# A helical minibinder against a Paenibacillus LytTR-type domain

The target was an HTH LytTR-type domain-containing protein from Paenibacillus, of which the sequence used may represent a single domain.

Target sequence: MDLMTEILGQRIYDGEIDGDQFDTFKLGEVFFVDIFQPKKNYHIPRFHTTKGLFTFITTLEACKQIFLPLGFVALDVNNLVNVEHIREVTKTFYAITAHFEGGYTANVAKGKLPLVEHLLKKG

The starting binder was a 64-residue design with three helices: QKSFEEEFSELVEKAIKNNDPKDFIEVLVFQQKSSSKEKQKEFKKVLKKSASKFSKALEEKSNQ

The two are predicted to dock like this:
């Protein structure tokens, strides 16, 4: 598996799975993966990419085996982030947030800040 | 002789049943080796059919 490897993913639109809408995205186009719950008892991986939001039949653990060797890191309990795609990191009293193209955001656990501290927006 | 759809479906079902990262990676490898536009239609059919089982398996693991 490398950054040019493609996944045929199912689109997520407006917080829901868009039934028949599939497209391919490359591993290198993924900003981050998290887990989201579009309905009760339905937790799925969500790929945030340059082409939008997708899901695929996989787990976060399987994603770690694919993405960690490619330089992705876990910045919080339920995410896996390509730090090369982070535009900036902001910190408030309540949260540390990684910001991406297209307005996507990923949470950064307090203990993970050192991994992305060089991206922190300077006042 | 197994059809392409049957072979892919078996890989997806195995991955869901075992919930092992190696089996999910095998699903991706199979998709890469066989990805033509005609075969993408078969992939979509299997993925759509399997979504409910996969969601249920993820739910059971997430609660542990």
């Amino acid at each position: 598996m490398d950054l040019m490897t493609e996944i045929l993913g199912q689109r997520i639109y407006d917080g829901e799975i868009d039934g028949d809408q599939f497209d391919t995205f490359k591993l290198g186009e993924v900003f981050f993966v998290d887990i989201f719950q579009p309905k009760k008892n339905y937790h799925i991986p969500r790929f945030h990419t340059t082409k939008g939001l997708f899901t695929f039949i996989t787990t976060l653990e399987a994603c770690k085996q694919i993405f960690l060797p490619l330089g992705f890191v876990a910045l919080d309990v339920n995410n896996l982030v390509n730090v090369e795609h982070i535009r900036e990191v902001t910190k408030t009293f309540y949260a540390i947030t990684a910001h991406f193209e297209g307005g996507y955001t990923a949470n950064v656990a307090k203990g993970k800040l050192p991994l992305v501290e060089h991206l922190l927006k300077k006042g | 002789q197994k059809s392409f759809e049957e072979e892919f479906s078996e890989l997806v079902e195995k991955a869901i049943k075992n919930n092992d990262p190696k089996d999910f990676i095998e699903v991706l490898v199979f998709q890469q080796k066989s990805s033509s536009k005609e075969k993408q239609k078969e992939f979509k059919k299997v993925l759509k059919k399997s979504a409910s089982k996969f969601s249920k398996a993820l739910e059971e693991k997430s609660n542990q």

The site on the target spanned the N-terminal stretch from Met1 to Gln10, the region around Asp20 and Phe22, a loop containing Lys39 and Tyr42, the loop from Phe56 to Thr59, and the helix that follows it. All structures and effects on binding described here were estimates from structure prediction, and none was measured.

Each variant carried one binder mutation and was compared with the reference, meaning the best design up to that point. The starting binder was the first reference.

## The target's Phe56 and Tyr42 loops

The first variant had glutamate in place of Phe24, a helix 2 residue that lay against the target's Ile57, Thr58 and Thr59. The mutation was predicted to disfavor complex formation strongly. The variant could not be placed on the target with confidence, so its contacts were unknown. Losing a large nonpolar ring and forcing a charge into its place probably undermined a central anchor.

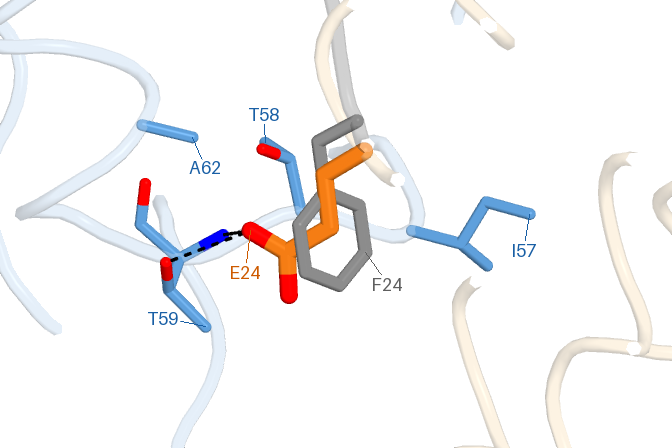
Glutamate in place of binder Phe24 near target Ile57, Thr58, Thr59 and Ala62, with the old side chain gray, the new one orange and target residues blue. Throughout, dashed lines are the polar contacts of just the one model drawn; only those that persist from model to model count as bonds in the text.

Glutamate was then put in place of Ser62, near the end of helix 3, where the serine made no consistent contact with the target. This left the binder's predicted hold about as it was. Glu62 reached the target's Asn41 and hydrogen-bonded to His43, but such peripheral polar contacts may do little more than replace bonds to water. The reference was unchanged.

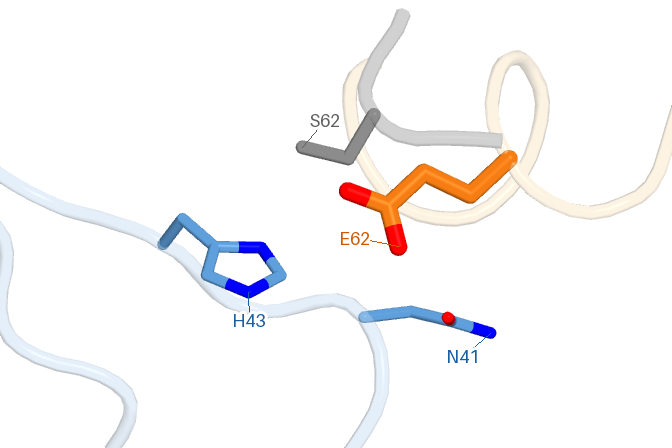
Glutamate in place of binder Ser62 near target Asn41 and His43, with the old binder overlaid on the new pose.

Another variant had glutamate in place of Ser55, a helix 3 residue touching the target's Tyr42. Relative to the reference, predicted binding improved greatly. Glu55 kept the Tyr42 contact and formed a salt bridge with the target's Lys39. The longer, acidic side chain apparently reached a complementary charge that serine could not. This variant became the reference.

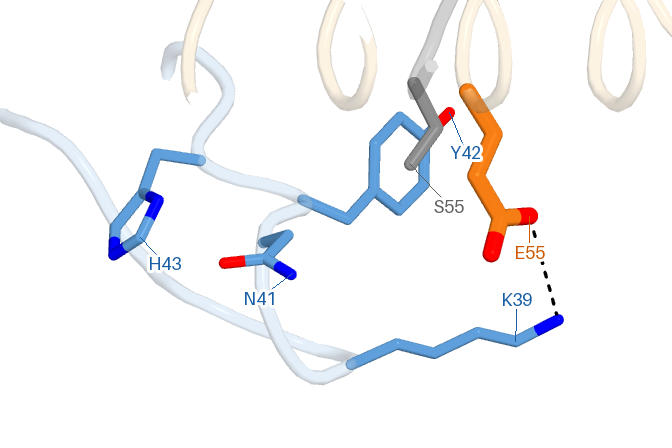
Glutamate in place of binder Ser55 near target Lys39, Asn41, Tyr42 and His43.

Arginine was tried in place of Gln31 on helix 2. The glutamine hydrogen-bonded to the backbone of the target's Leu8 and touched both Leu8 and Phe56. With this mutation, the complex was expected to form less readily. Arg31 made no lasting contact, and although binder Val29 reached the target's Met1, binder Gln32 lost Thr5. Glutamine's length and neutral amide seemed better matched to that strand backbone.

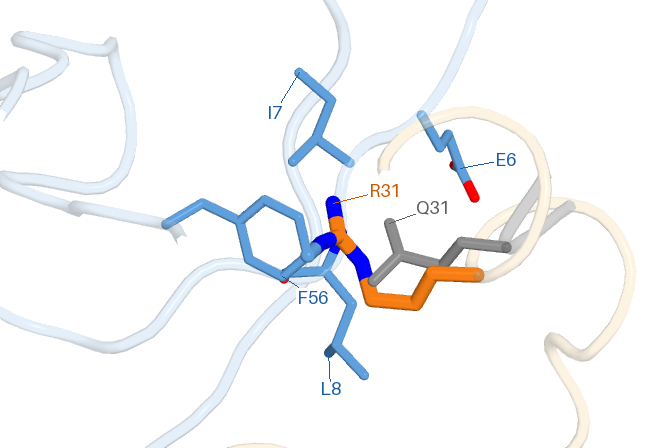
Arginine in place of binder Gln31 near target Glu6, Ile7, Leu8 and Phe56.

The next variant carried leucine in place of Glu55, which touched the target's Tyr42 and paired with Lys39. It underperformed the reference in predicted binding. Leu55 met the target's Ile17, Tyr42 and Ile44, and binder Glu59 and Ser62 found hydrogen bonds to the Tyr42 loop, while binder Leu58 lost Tyr42. The new contacts apparently could not make up for the missing salt bridge.

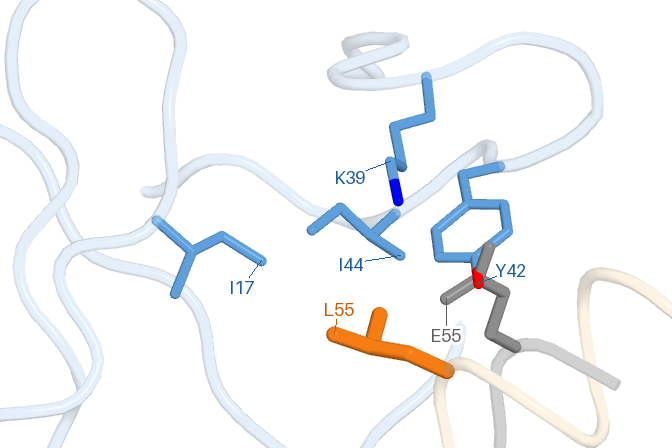
Leucine in place of binder Glu55 near target Ile17, Lys39, Tyr42 and Ile44.

## Helix 2 along the target's N terminus and helix

Glutamine was introduced in place of Leu28, which sat against the target's Met1, Ile7 and Phe56. The mutation was predicted to leave complex formation essentially unaffected. Gln28 kept the same partners, and binder Phe24 added the target's Ala62. Glutamine's methylene groups may have supplied enough nonpolar surface while its amide stayed within reach of water. Leucine remained in the reference.

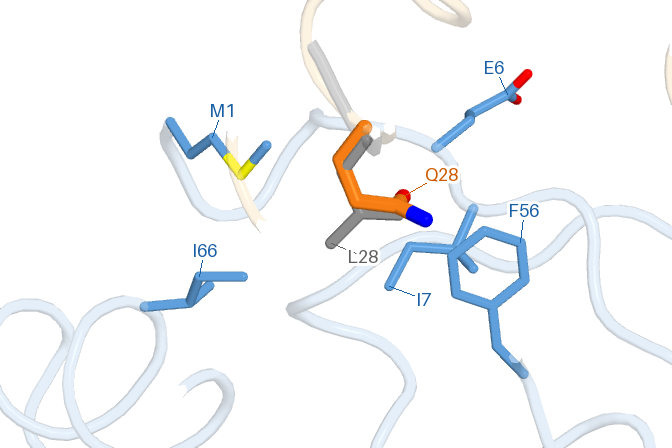
Glutamine in place of binder Leu28 near target Met1, Glu6, Ile7, Phe56 and Ile66.

Phenylalanine went in place of Ile25, which rested on Gln65 and Ile66 of the target's helix. This left the modelled hold looser than that of the reference. Phe25 kept Ile66 but exchanged Gln65 for Met1. Binder Phe24 gained the target's Ala62, while binder Pro21 lost Glu61. The bulkier ring may have shifted the start of helix 2 from its seat.

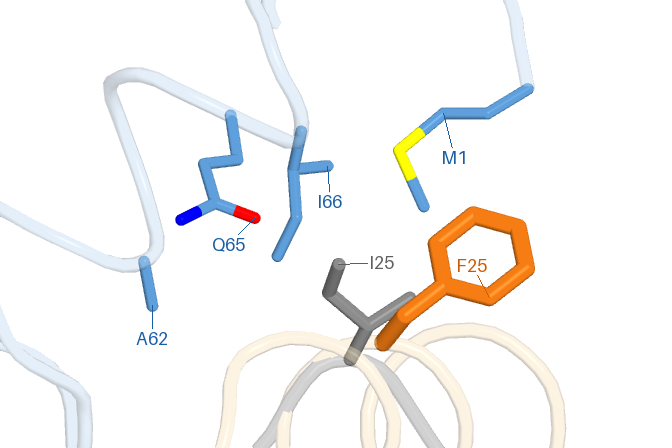
Phenylalanine in place of binder Ile25 near target Met1, Ala62, Gln65 and Ile66.

Arginine was tested in place of Lys22, which only grazed the target's Gln65. Predicted binding stayed about level with the reference. Arg22 was just as marginal a neighbor of Gln65, as would be expected when one long, positive side chain replaces another at an exposed position. The mutation was not kept.

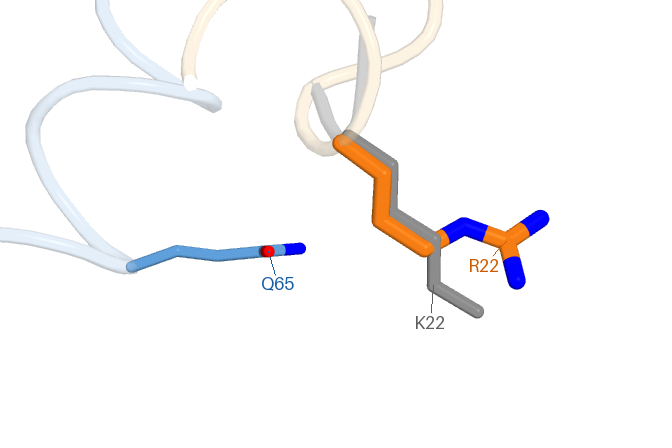
Arginine in place of binder Lys22 near target Gln65.

Threonine was put in place of Pro21, which met the target's Glu61, Ala62 and Gln65 at the start of helix 2. The complex was expected to form about as readily as before. Thr21 preserved those contacts, suggesting that a compact side chain sufficed without the proline ring. Binder Ile25 gained the target's Ala62, and binder Gln31 gained a hydrogen bond to the Glu6 backbone but no longer lay against Leu8. The reference kept proline.

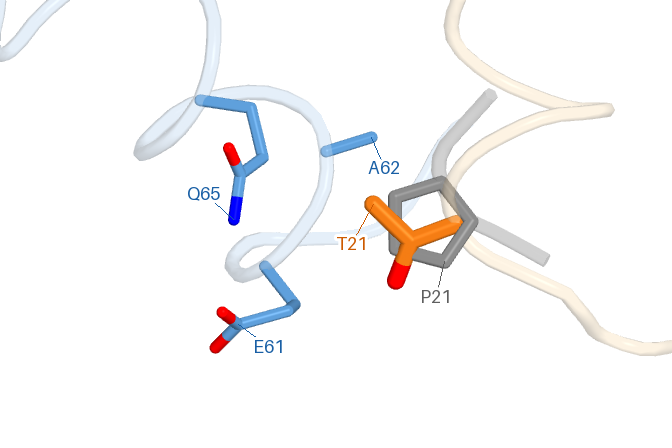
Threonine in place of binder Pro21 near target Glu61, Ala62 and Gln65.

## Helices 2 and 3 against the target's nonpolar side chains

One variant carried glutamine in place of Phe54, a helix 3 residue that lay on the target's Ile44 and Ile57. It fell below the reference in computed binding. Gln54 still touched Ile57 and hydrogen-bonded to the target's Tyr42, as did the backbone of binder Ala51, but Ile44 was no longer a partner. Covering the isoleucines with an aromatic ring was probably worth more than the added polar bonds.

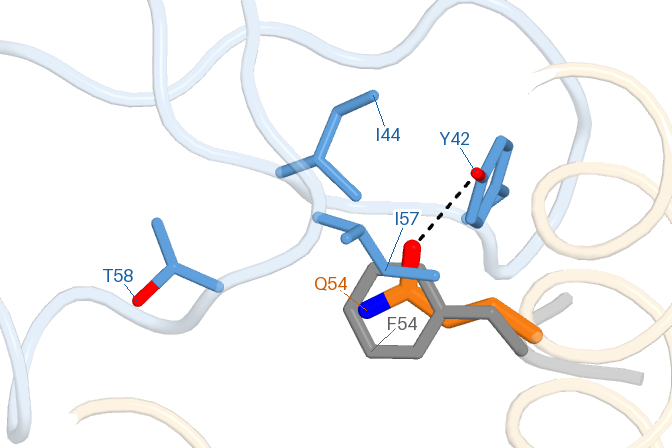
Glutamine in place of binder Phe54 near target Tyr42, Ile44, Ile57 and Thr58.

Tyrosine was tried in place of Lys44, which leaned on the target's Phe22 from helix 3. The mutation was predicted to disfavor complex formation. Tyr44 retained Phe22 and added the target's Leu8, so the contacts did not explain the decline. One possibility was the loss of positive charge near an acidic part of the target.

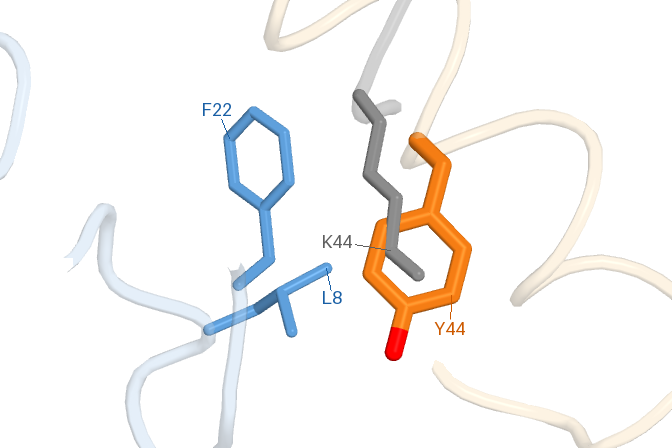
Tyrosine in place of binder Lys44 near target Leu8 and Phe22.

Alanine went in place of Leu47, which reached from helix 3 to the target's Phe22, Phe56 and Ile57. The predicted hold on the target loosened. Ala47 touched only Phe22, its methyl group being apparently too short to fill the nonpolar space that leucine had occupied.

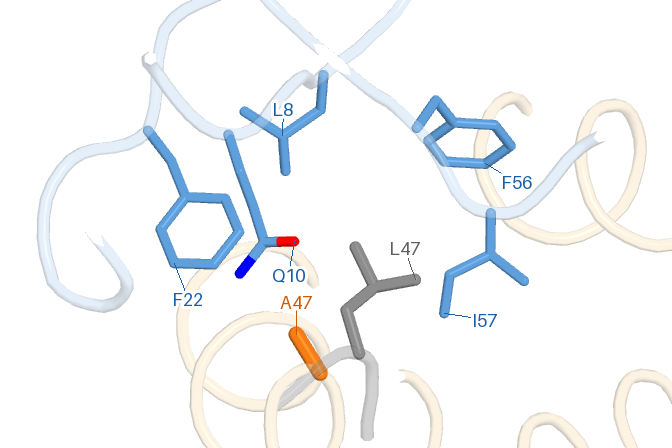
Alanine in place of binder Leu47 near target Leu8, Gln10, Phe22, Phe56 and Ile57.

Isoleucine was introduced in place of Leu28, the helix 2 residue against the target's Met1, Ile7 and Phe56. Relative to the reference, predicted binding improved. Ile28 had the same partners, so the contacts alone did not account for the gain. Since glutamine had matched leucine here, the beta-branched shape was a likelier cause than hydrophobicity alone. This variant, with Glu55 and Ile28, became the reference.

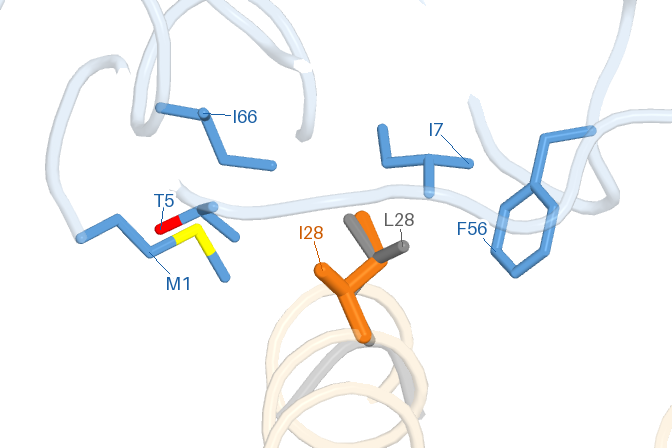
Isoleucine in place of binder Leu28 near target Met1, Thr5, Ile7, Phe56 and Ile66.

Tryptophan was put in place of Glu55, the partner of the target's Lys39 and Tyr42. With this mutation, the complex was expected to form far less readily. Trp55 touched the target's Ile17, Tyr42, Ile44 and Thr55, but the salt bridge was gone. Binder Glu59 gained Asn41 and Tyr42, whereas binder Phe54 lost Tyr42 and Ile44, and Leu58 lost Tyr42. Like leucine, tryptophan gave up the charge pair, and its bulk probably also displaced its neighbors.

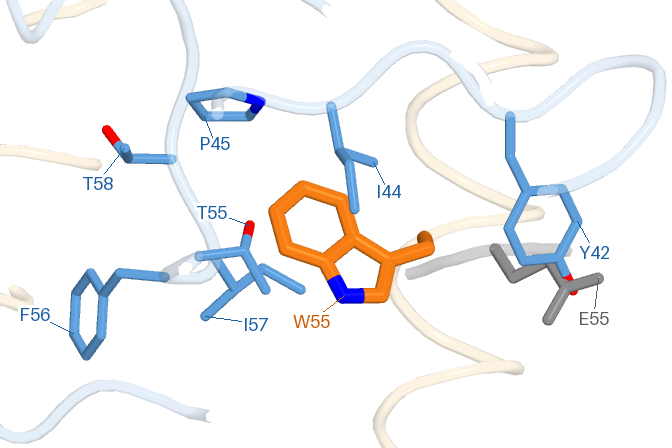
Tryptophan in place of binder Glu55 near target Tyr42, Ile44, Pro45 and Thr55 through Thr58.

## The target's N-terminal strand and the surroundings of Ile57

A further variant carried arginine in place of Gln32, which touched the target's Thr5 and hydrogen-bonded to the backbone of Glu6. It underperformed the reference in modelled binding. Arg32 kept Thr5, but lost the hydrogen bond and formed no salt bridge with Glu6. As at binder position 31, an amide seemed to suit the strand backbone better than a longer, charged group.

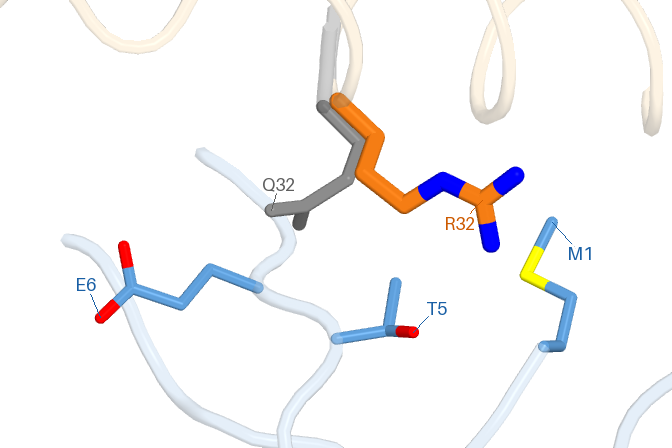
Arginine in place of binder Gln32 near target Met1, Thr5 and Glu6.

Glutamate was tested in place of Asn19, in the loop between helices 1 and 2, which just brushed the target's Thr59. The mutation was predicted to disfavor complex formation. Glu19 had no stable partner, and contacts shifted elsewhere. Among them, binder Ile16 lost the target's Ile57 while binder Ala51 gained it, and binder Ile28 lost Ile7. The effect was probably indirect, perhaps because asparagine supported a turn that positioned both helices.

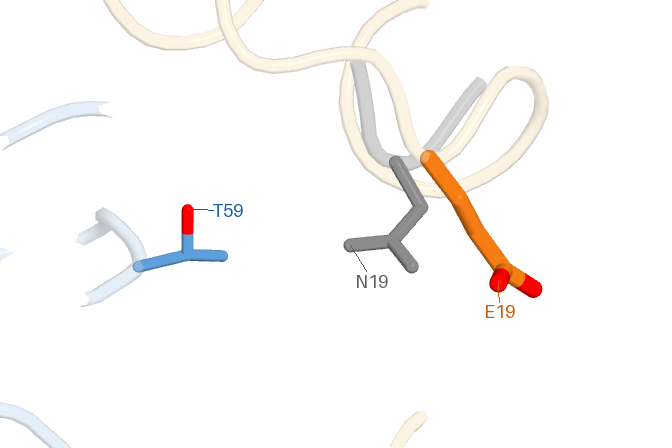
Glutamate in place of binder Asn19 near target Thr59.

Glycine went in place of Leu47, which in this reference contacted the target's Phe22 and Phe56. This left the predicted hold much looser. Gly47 made only glancing contact with the target's Ile57, binder Ile16 lost that residue, and binder Phe54 lost Tyr42 and Ile44. Glycine extended the trend seen with alanine, probably by leaving a larger cavity and also making helix 3 less stable.

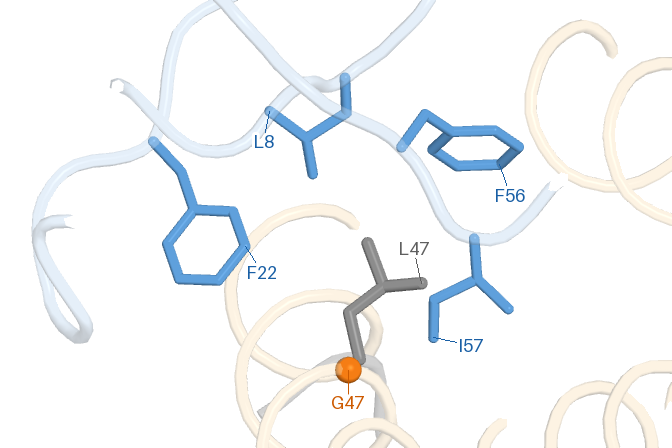
Glycine in place of binder Leu47 near target Leu8, Phe22, Phe56 and Ile57.

Arginine was tried in place of Ala51, a helix 3 residue only lightly in touch with the target's Tyr42 and Ile57. Predicted binding improved over the reference. Arg51 hydrogen-bonded to the target's Gln10 and Tyr42 and lay against Ile17. Nearby contacts adjusted, with binder Phe54 trading Tyr42 for Thr58. The long side chain apparently filled unused space and brought its guanidinium group to polar partners. This variant became the reference.

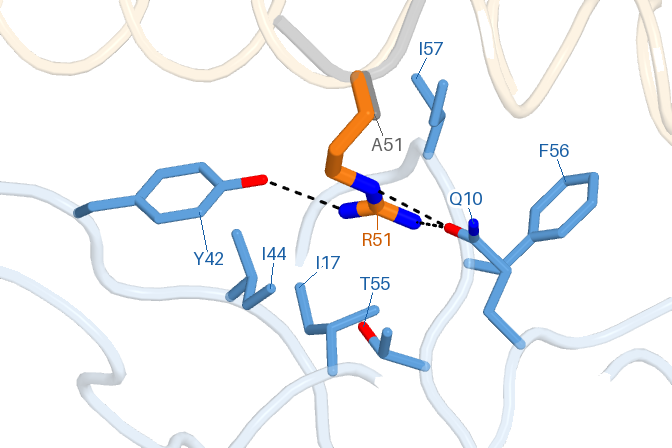
Arginine in place of binder Ala51 near target Gln10, Ile17, Tyr42, Ile44 and Thr55 through Ile57.

Tryptophan was introduced in place of Ile16, a helix 1 residue touching the target's Ile57. The complex was expected to form far less readily. Trp16 still touched Ile57, but binder Phe54 lost the target's Ile44, Ile57 and Thr58. The indole probably crowded Phe54 out, a loss not offset by new polar bonds from binder Glu55 to Tyr42 and from Glu59 to Lys39.

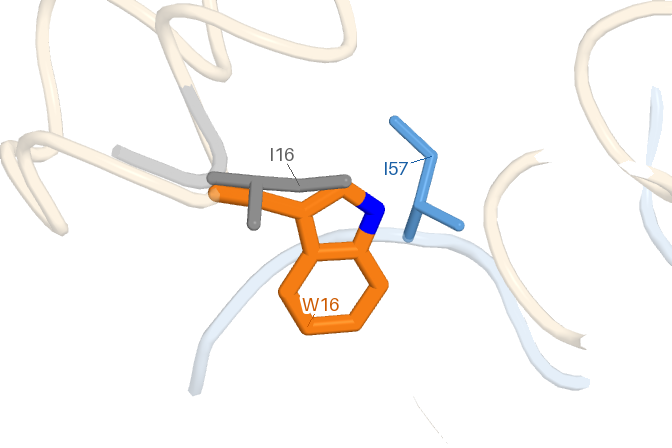
Tryptophan in place of binder Ile16 near target Ile57.

## The whole interface

The best design carried isoleucine in place of Leu28, arginine in place of Ala51 and glutamate in place of Ser55. It was predicted to bind far better than the starting design, with a confidently modelled interface.

Final sequence: QKSFEEEFSELVEKAIKNNDPKDFIEVIVFQQKSSSKEKQKEFKKVLKKSRSKFEKALEEKSNQ

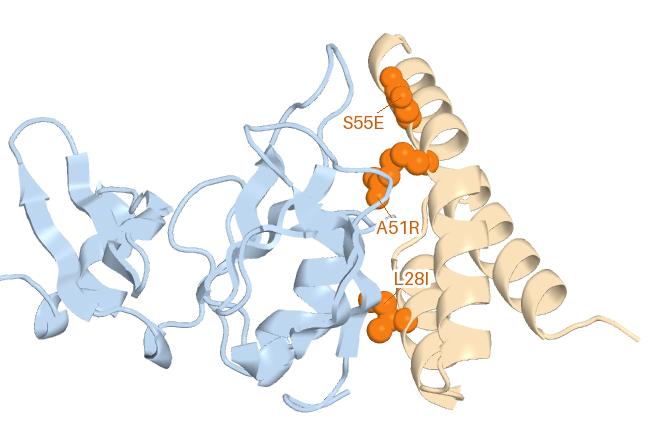
The final complex, with the target pale blue, the binder pale orange and the side chains that differ from the start as orange spheres.

The predictions favored a closely fitted nonpolar center around the target's Phe56 and Ile57, with large hydrophobic side chains at binder Phe24, Leu47 and Phe54. Beside these, they preferred isoleucine to aromatic rings at binder positions 16 and 25, and to leucine at position 28.

Around that center, they favored polar groups with specific partners: binder Glu55 for the target's Lys39, binder Arg51 for Gln10 and Tyr42, and binder Gln31 and Gln32 for the backbone of Leu8 and Glu6. Binder Lys44 and Asn19 were also best retained, for less clear reasons, while positions 21, 22 and 62 tolerated the replacements tried.

The changes to avoid, according to the predictions, were shrinking Leu47, making Phe24 or Phe54 charged or polar, crowding Phe54 with tryptophan, replacing either strand-binding glutamine with arginine, and trading the Glu55 salt bridge for nonpolar contact.